Q: The target is RNase III from Glarea lozoyensis: MNRERSIAGAQAILDYTFRNPELCWEALQAKGAGGYPEGNKRLALCGDAVLRLLIVQLWYPTGRTAEHASNVVATTASNDNLAVIGRQFGLPVLINKNPSQKGEVPGVRQIADAVEALLGAAKLDGADETTLEGIMGDTWVVVKEYTCGARENVMMVVT

The starting minibinder is: MISEEEKEESKEIKEELYRGEKIFEKLIEENKDNKEGLEEIFKMLPKFFYEMLILFEKFGFNDELFMEVVKIFRKIKKEIKEARQ

Here is the predicted structure of the unmutated complex.
Amino acid sequence: MNRERSIAGAQAILDYTFRNPELCWEALQAKGAGGYPEGNKRLALCGDAVLRLLIVQLWYPTGRTAEHASNVVATTASNDNLAVIGRQFGLPVLINKNPSQKGEVPGVRQIADAVEALLGAAKLDGADETTLEGIMGDTWVVVKEYTCGARENVMMVVT
Amino acid sequence: MISEEEKEESKEIKEELYRGEKIFEKLIEENKDNKEGLEEIFKMLPKFFYEMLILFEKFGFNDELFMEVVKIFRKIKKEIKEARQ
């Protein structure tokens, strides 16, 4: 995928325009792609921390137990859940693969890392908490209707 | 110059894009006072975007047309958010 197209596609998914587009591009890198030996791994680490903090911040006023919060975080931040979210938006098409991945579809962990890395990139780009919550609530962590068998998101569970 | 095959493929992508846009605009209008309906429409957006990406992957990317897809997707998302308040 071309750099400018991948950035434009990711910004559309997040509904966020990066001040530093290189952060967005880095977030879309597979291991060893685009001059990034670890790919997006460092940004994914940042995004994991952001995701967990935002979930806990939404949970705290509910008065529910810490065990409940831990279960919500474990479910929401799991690679399986994040990969479902990423596939839902077509994120695998936007990931820049290294030469050894030619013809391969990105795996669960790679998609999940890209989801977290985009969140981490937005944080480092200067997105405030309201913006990050918007990314999570409206596009990242989808609010789902129960009546269609849609998956619950963390916002519904926390509240 | 764009080949005859590329013109046909771009026409296919354009037709799907604008057909999808028209469907979403109609759905949003029909559901302006129905928050549950607007949420269902919002859940359809990722699939629409994904299907457009698949068409580009299949038929090859045209930068101008791809940026049009991005623009329309962001416009529809904004319209749904404004209708939901």
């Amino acid at each position: 995928m071309n750099r400018e197209r991948s950035i434009a596609g990711a910004q559309a998914i997040l509904d966020y325009t990066f001040r530093n587009p290189e952060l967005c591009w880095e977030a879309l890198q597979a291991k060893g792609a685009g001059g990034y030996p670890e790919g997006n791994k460092r940004l994914a680490l940042c995004g994991d921390a952001v995701l967990r903090l935002l979930i806990v911040q939404l949970w705290y006023p509910t008065g529910r137990t810490a065990e409940h919060a831990s279960n919500v975080v474990a479910t929401t931040a799991s690679n399986d859940n994040l990969a479902v979210i990423g596939r839902q938006f077509g994120l695998p098409v936007l990931i820049n693969k290294n030469p050894s991945q030619k013809g391969e579809v990105p795996g669960v962990r790679q998609i999940a890392d890209a989801v977290e890395a985009l969140l981490g990139a937005a944080k480092l780009d200067g997105a405030d908490e309201t913006t990050l919550e918007g990314i999570m609530g409206d596009t990242w962590v989808v609010v789902k209707e129960y009546t269609c068998g849609a998956r619950e998101n963390v916002m519904m569970v926390v509240t | 110059m764009i080949s005859e095959e590329e013109k046909e493929e771009s026409k296919e992508i354009k037709e799907e894009l604008y057909r999808g846009e028209k469907i979403f605009e109609k759905l949003i209008e029909e559901n302006k006072d129905n928050k549950e309906g607007l949420e269902e429409i919002f859940k359809m957006l990722p699939k629409f975007f994904y299907e457009m990406l698949i068409l580009f992957e299949k038929f090859g990317f045209n930068d101008e047309l791809f940026m049009e897809v991005v623009k329309i997707f962001r416009k529809i998302k904004k319209e749904i958010k404004e209708a939901r308040q």

A: All structures and binding effects here are inferred by computation, not observed.

Q: What does the binder mutation K77->I do?

A: Computed binding goes down sharply. In the binder's third helix, K77 hydrogen-bonds to the backbone of target A12 and I13 and lies against target D15. Isoleucine's side chain cannot donate hydrogen bonds, which may explain the drop, though the variant has no reliable pose to inspect.

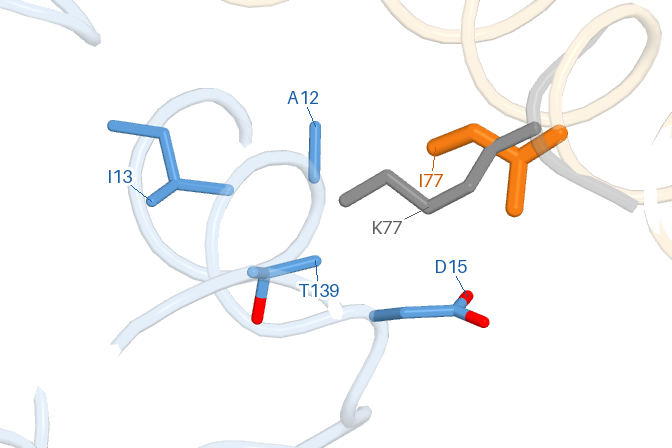
K77->I laid onto the starting pose near A12, I13 and D15, with the old side chain gray, the new one orange and target residues blue. Throughout, dashed lines are the polar contacts of just the one model drawn; some don't hold up in repeat predictions, and the text doesn't count them.

Q: What about L17->I/E39->D?

A: Computed binding goes up, making this the running best. Position 17, in the first helix, stays clear of the target. In the second helix, E39 had no lasting contact, whereas the shorter D39 touches target T147 and hydrogen-bonds to the C148 backbone. That may help, but neither mutation is tested alone.

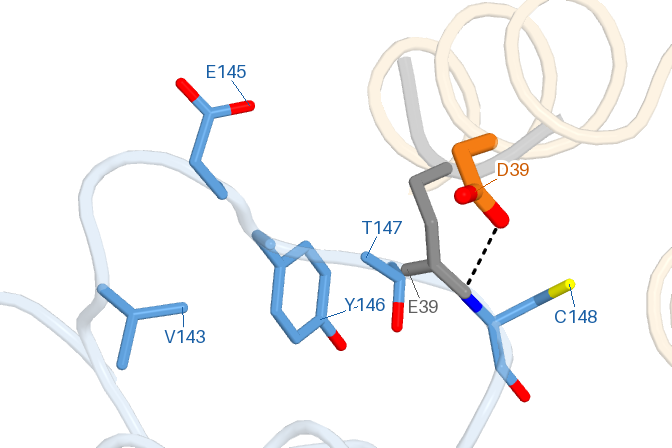
E39->D near target E145, T147 and C148.

Q: Keeping that pair, what follows from F42->M/L53->M/K77->Y?

A: Computed binding goes far down, with no dependable pose. In the running best, second-helix F42 rests against target Y146, T147 and C148, and L53 against target G90, V93 and L94. K77 now also forms a salt bridge with target D138, which uncharged tyrosine cannot reproduce. Any of these mutations could be responsible.

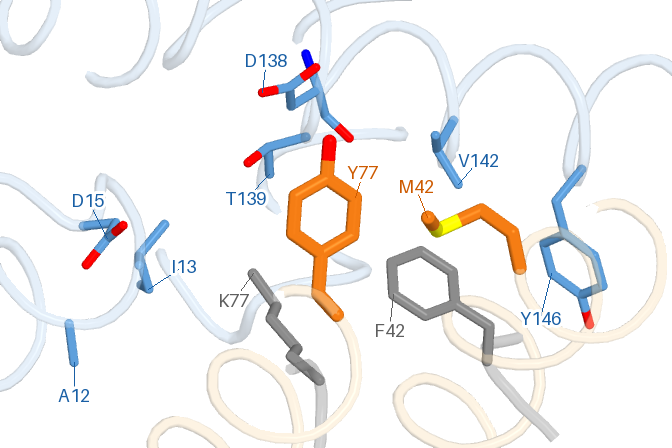
K77->Y and F42->M near target A12, I13, D15, D138 and Y146.

Q: And D63->N?

A: Computed binding goes down steeply. D63, early in the binder's third helix, forms a salt bridge with target R5. Asparagine has a similar shape but no charge, so the charge probably matters, although the variant's placement is uncertain.

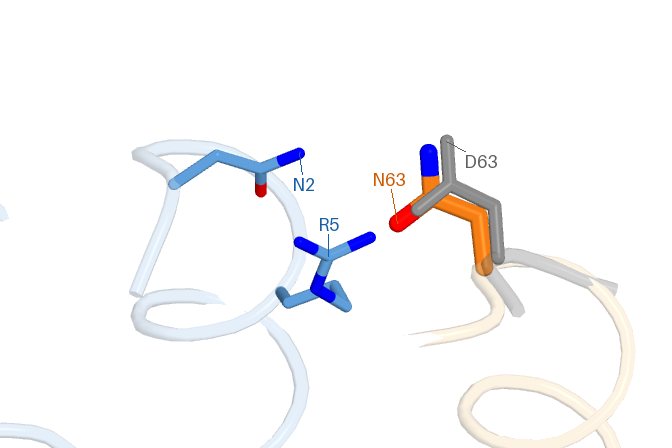
D63->N laid onto the earlier pose beside target N2 and R5.

Q: How does K43->W fare?

A: Computed binding goes down. This second-helix position trades contact with target Y146 for contact with W140. A bulky ring may suit the spot less than flexible lysine, but the contacts give no clear reason.

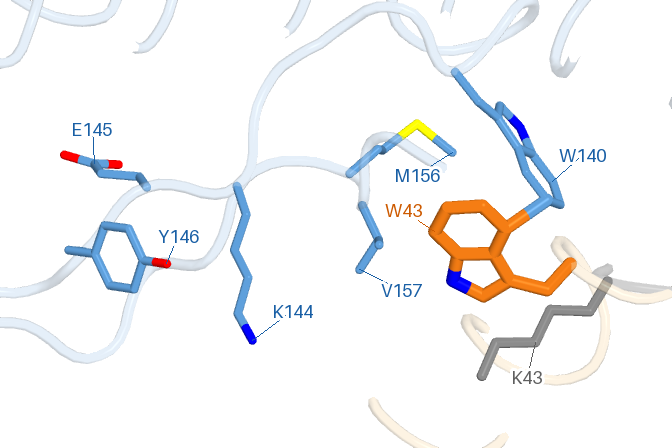
K43->W near target W140 and Y146.

Q: What happens with N62->S?

A: Computed binding goes up by a lot, giving a new running best. In the loop between the second and third helices, N62 made no persistent contact; S62 hydrogen-bonds to target R5 through its backbone, as does binder G60. Binder E57 gains a hydrogen bond to the target M1 backbone, and binder D63 one to target N2. Meanwhile, binder F61 loses its packing against target M1 and R5, and binder F73 leaves target F89. The smaller serine seems to let the loop settle around R5.

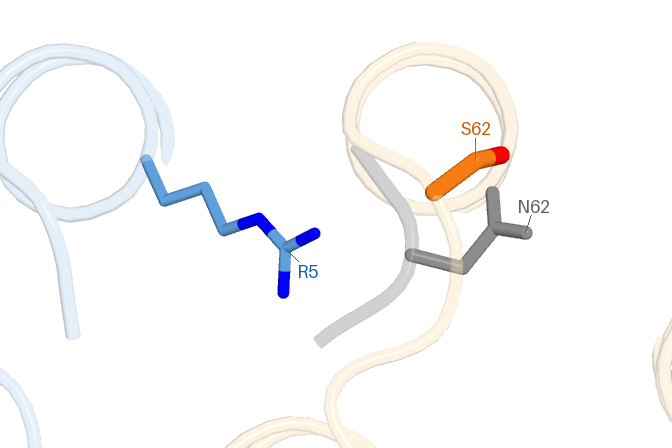
N62->S beside target R5.

Q: With S62 retained, what does F49->H/R74->Q/R84->Q do?

A: There is a large fall in computed binding, and no trustworthy pose. Second-helix F49 covered target G9, A12 and I13, a nonpolar patch that histidine may suit poorly. In the third helix, R74 touched target A12, hydrogen-bonded to T17 and paired with D15, while R84 touched target C148 and paired with E152. Glutamine cannot make those salt bridges, but the individual costs are unknown.

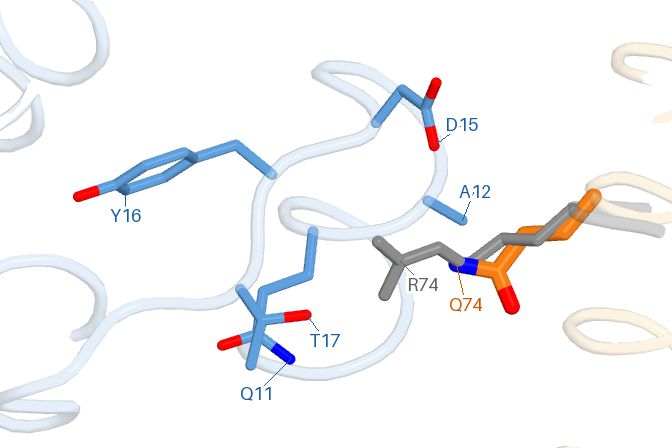
R74->Q near target A12, D15 and T17.

Q: What about F42->D/K77->W?

A: Computed binding goes down. F42 lay against target W140, T147 and C148; aspartate holds none of them. W77 touches target A12 and F89 but gives up lysine's backbone hydrogen bonds and D15 contact. Binder Y50, I80 and R84 also lose their respective links to target F89, C148 and E152. Either mutation could contribute.

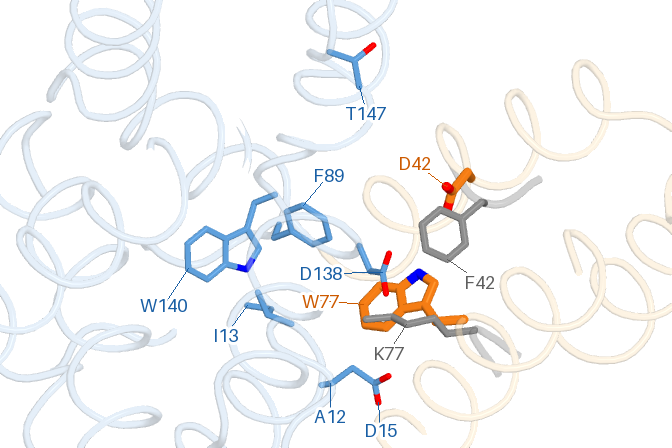
K77->W and F42->D near target A12, D15, F89 and W140.

Q: And L53->M/F66->I/I80->M?

A: Computed binding goes down heavily, leaving the pose unresolved. L53 sat against target G90, V93 and L94; in the third helix, F66 met target M1 and R5, and I80 met C148. The replacements are all hydrophobic, so shape may matter, though no single culprit emerges.

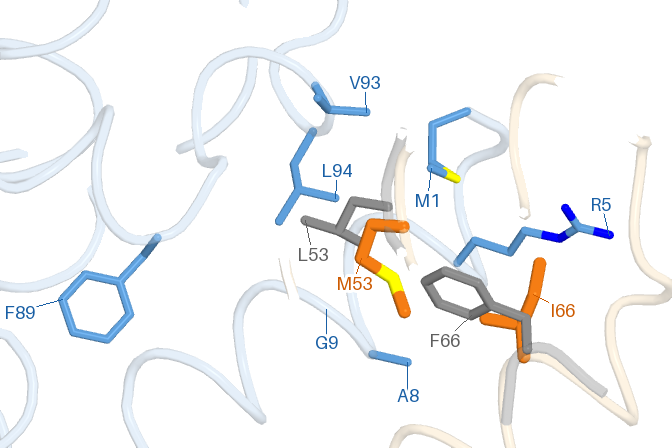
L53->M and F66->I laid onto the earlier pose near target M1, R5, V93 and L94.

Q: How does P46->W/L53->Y/V70->I compare?

A: Computed binding goes far down. Second-helix position 46 keeps target F89 but swaps W140 for I13. Y53 keeps target V93 and L94 but swaps G90 for M1. Third-helix position 70 still touches target A8 and A12. Binder F49 loses target G9 and I13, and binder Y50 loses F89, suggesting that the added bulk displaces neighbors.

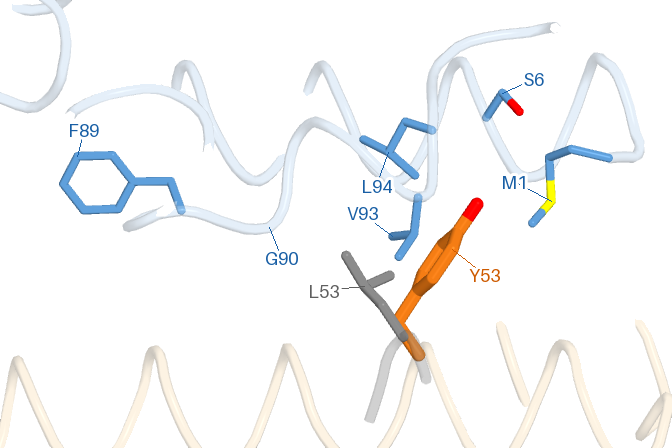
L53->Y near target M1, G90, V93 and L94.

Q: What does Y50->W do?

A: Computed binding goes down markedly. In the second helix, Y50 spans target F89, G90 and V93, while tryptophan retains only G90. Binder E57, G60 and S62 also lose their hydrogen bonds to target M1 and R5. The larger ring may shift the helix and the loop beyond it.

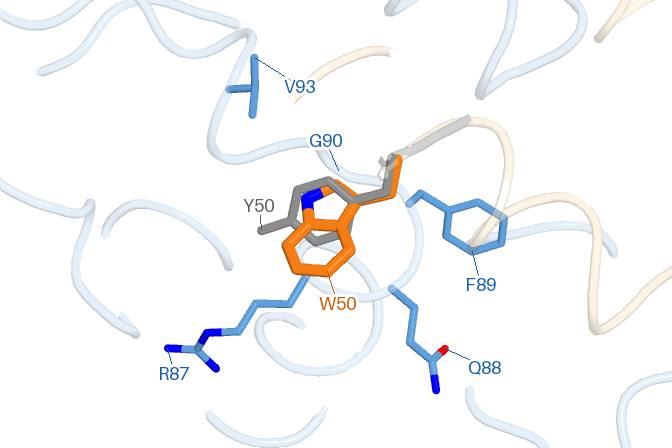
Y50->W near target F89, G90 and V93.

Q: What about F49->Y/L53->F/F56->M?

A: Computed binding goes down a long way, and no convincing pose remains. Binder F56, in the second helix, only grazed target R5. Tyrosine adds a hydroxyl where F49 met target G9, A12 and I13, and phenylalanine adds bulk where L53 met G90, V93 and L94. Crowding is plausible but unconfirmed.

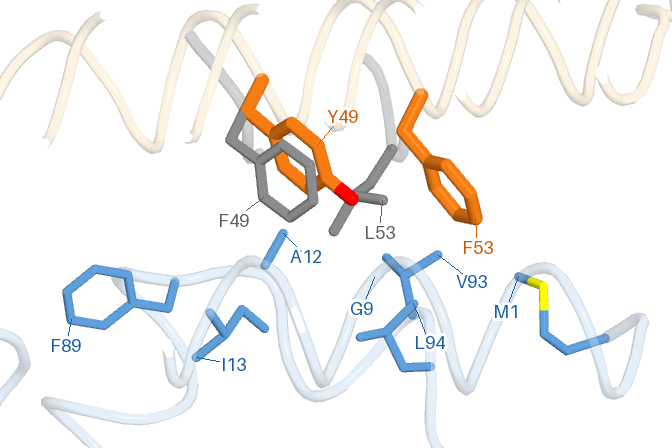
L53->F and F49->Y near target G9, A12, I13, V93 and L94.

Q: And F42->I/Y50->T/G60->D?

A: Computed binding holds about level, so the running best stays. I42 loses target W140, T147 and C148, and D60 loses the loop glycine's hydrogen bond to target R5. T50 gives up target F89 and V93 but stays against G90 and hydrogen-bonds to the backbone of Q88 and G90. Those bonds may offset the losses, or the lost contacts may matter little.

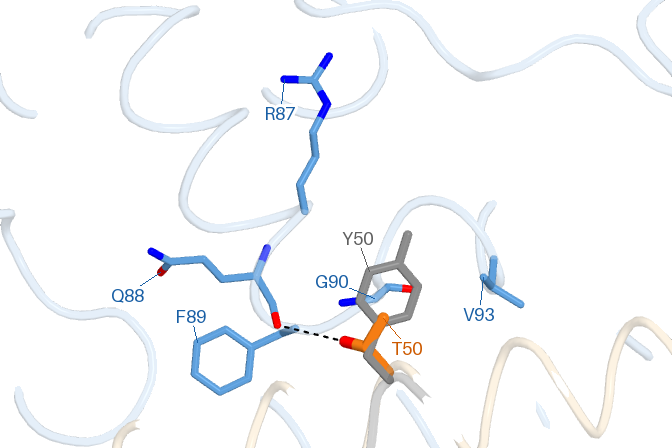
Y50->T near target Q88, F89 and G90.

Q: What comes of F49->H/V70->I/F73->W?

A: Computed binding goes down greatly. H49 leaves target G9, A12 and I13 to lie against F89 and hydrogen-bond to the backbone of Q88 and F89. I70 keeps target A12 but loses A8, and third-helix position 73 moves from target A12 to I13 and F89. Binder Y50 loses target F89, while binder E57 and G60 lose their hydrogen bonds. The interface apparently shifts, and the new contacts do not seem to compensate.

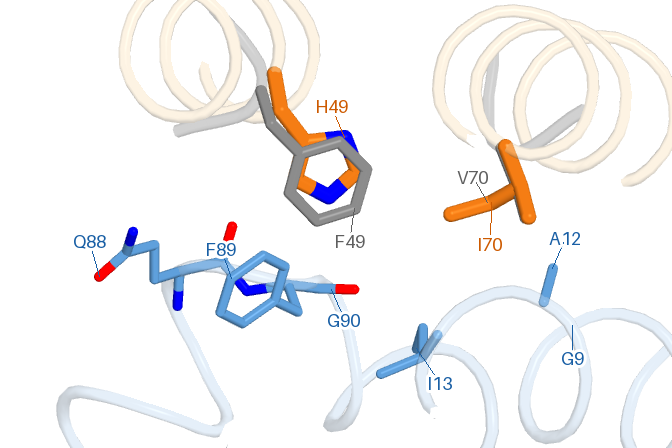
F49->H and V70->I near target A12, I13 and F89, with the old binder laid onto the new pose.

Q: How does Y50->R/K77->R/R84->K fare?

A: Computed binding goes up, and this becomes the running best. R50 drops target V93 but keeps F89 and G90 and hydrogen-bonds to the Q88 backbone. R77 preserves lysine's contacts with target A12, I13 and D15, while K84 lets go of target C148 and E152. Binder F42 gains contact with target D138, and binder F73 with F89. Arginine's reach and hydrogen-bond donors plausibly suit exposed backbone carbonyls, but credit cannot be divided among the mutations.

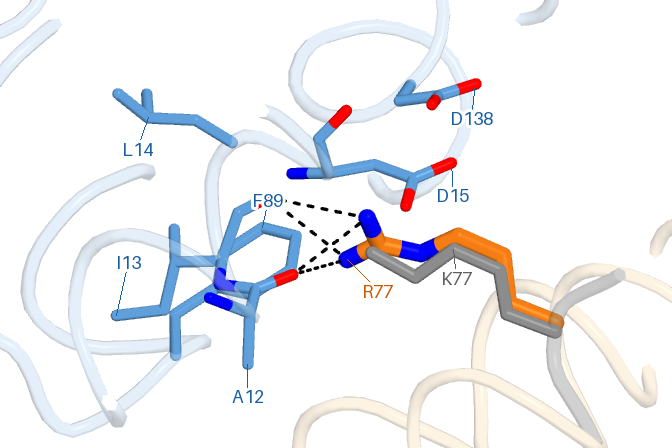
K77->R near target A12, I13 and D15.

Q: Building on that, what does K71->N do?

A: Computed binding is essentially unchanged, and the running best stands. Neither residue at this third-helix position engages the target, which probably explains the tolerance.

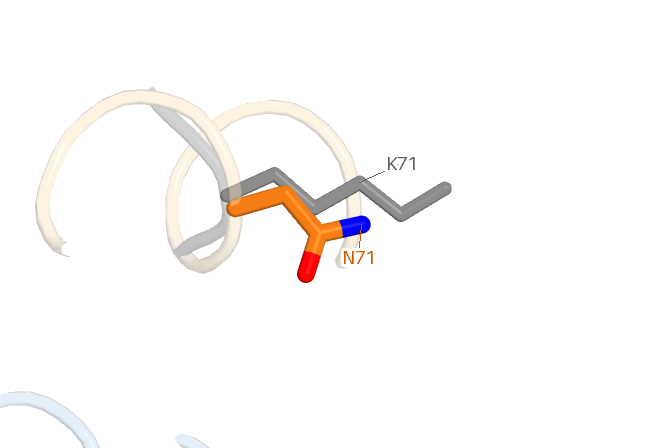
K71->N, with no target residue close enough to draw.

Q: Which design is best overall?

A: The one carrying L17->I/E39->D/Y50->R/N62->S/K77->R/R84->K, with a confidently modelled interface and computed binding far above the start: MISEEEKEESKEIKEEIYRGEKIFEKLIEENKDNKEGLDEIFKMLPKFFREMLILFEKFGFSDELFMEVVKIFRKIRKEIKEAKQ

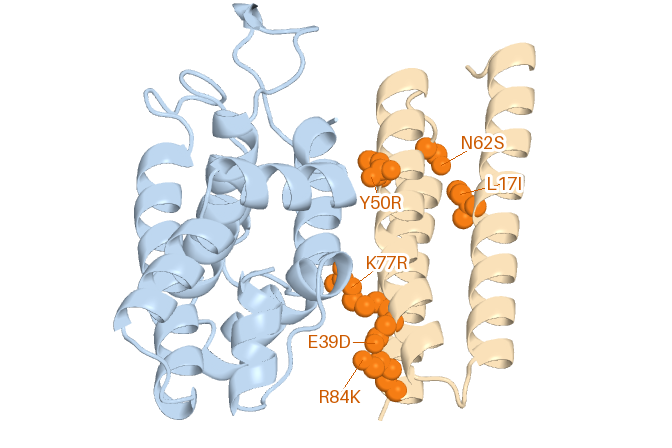
The final complex, with the target pale blue, the binder pale orange and side chains that differ from the start as orange spheres.

Q: What does this target want from a binder?

A: The predictions favor a hydrophobic center: binder F49 over target G9, A12 and I13, and L53 against G90, V93 and L94, supported by binder P46, F66, V70 and F73. Every design altering F49 or L53 has much lower computed binding, though always with other mutations present.

Around that center, they favor a negative charge at binder 63 for target R5, and serine at 62, where the loop backbone meets R5. Binder 77 appears to need a long, positive hydrogen-bond donor, lysine or arginine, for the backbone of target A12 and I13, with binder R74 pairing with target D15 nearby. Binder 50 can take arginine or threonine to reach the target Q88 backbone, at least in the combinations tried.

The distant contacts look less essential: K84 makes none, and binder D39 ends up near the like-charged target E145 without its earlier contacts. The predictions argue against tryptophan at binder 43 or 50, removing the charge at 63, hydrophobic replacements at 77, and extra bulk in the center.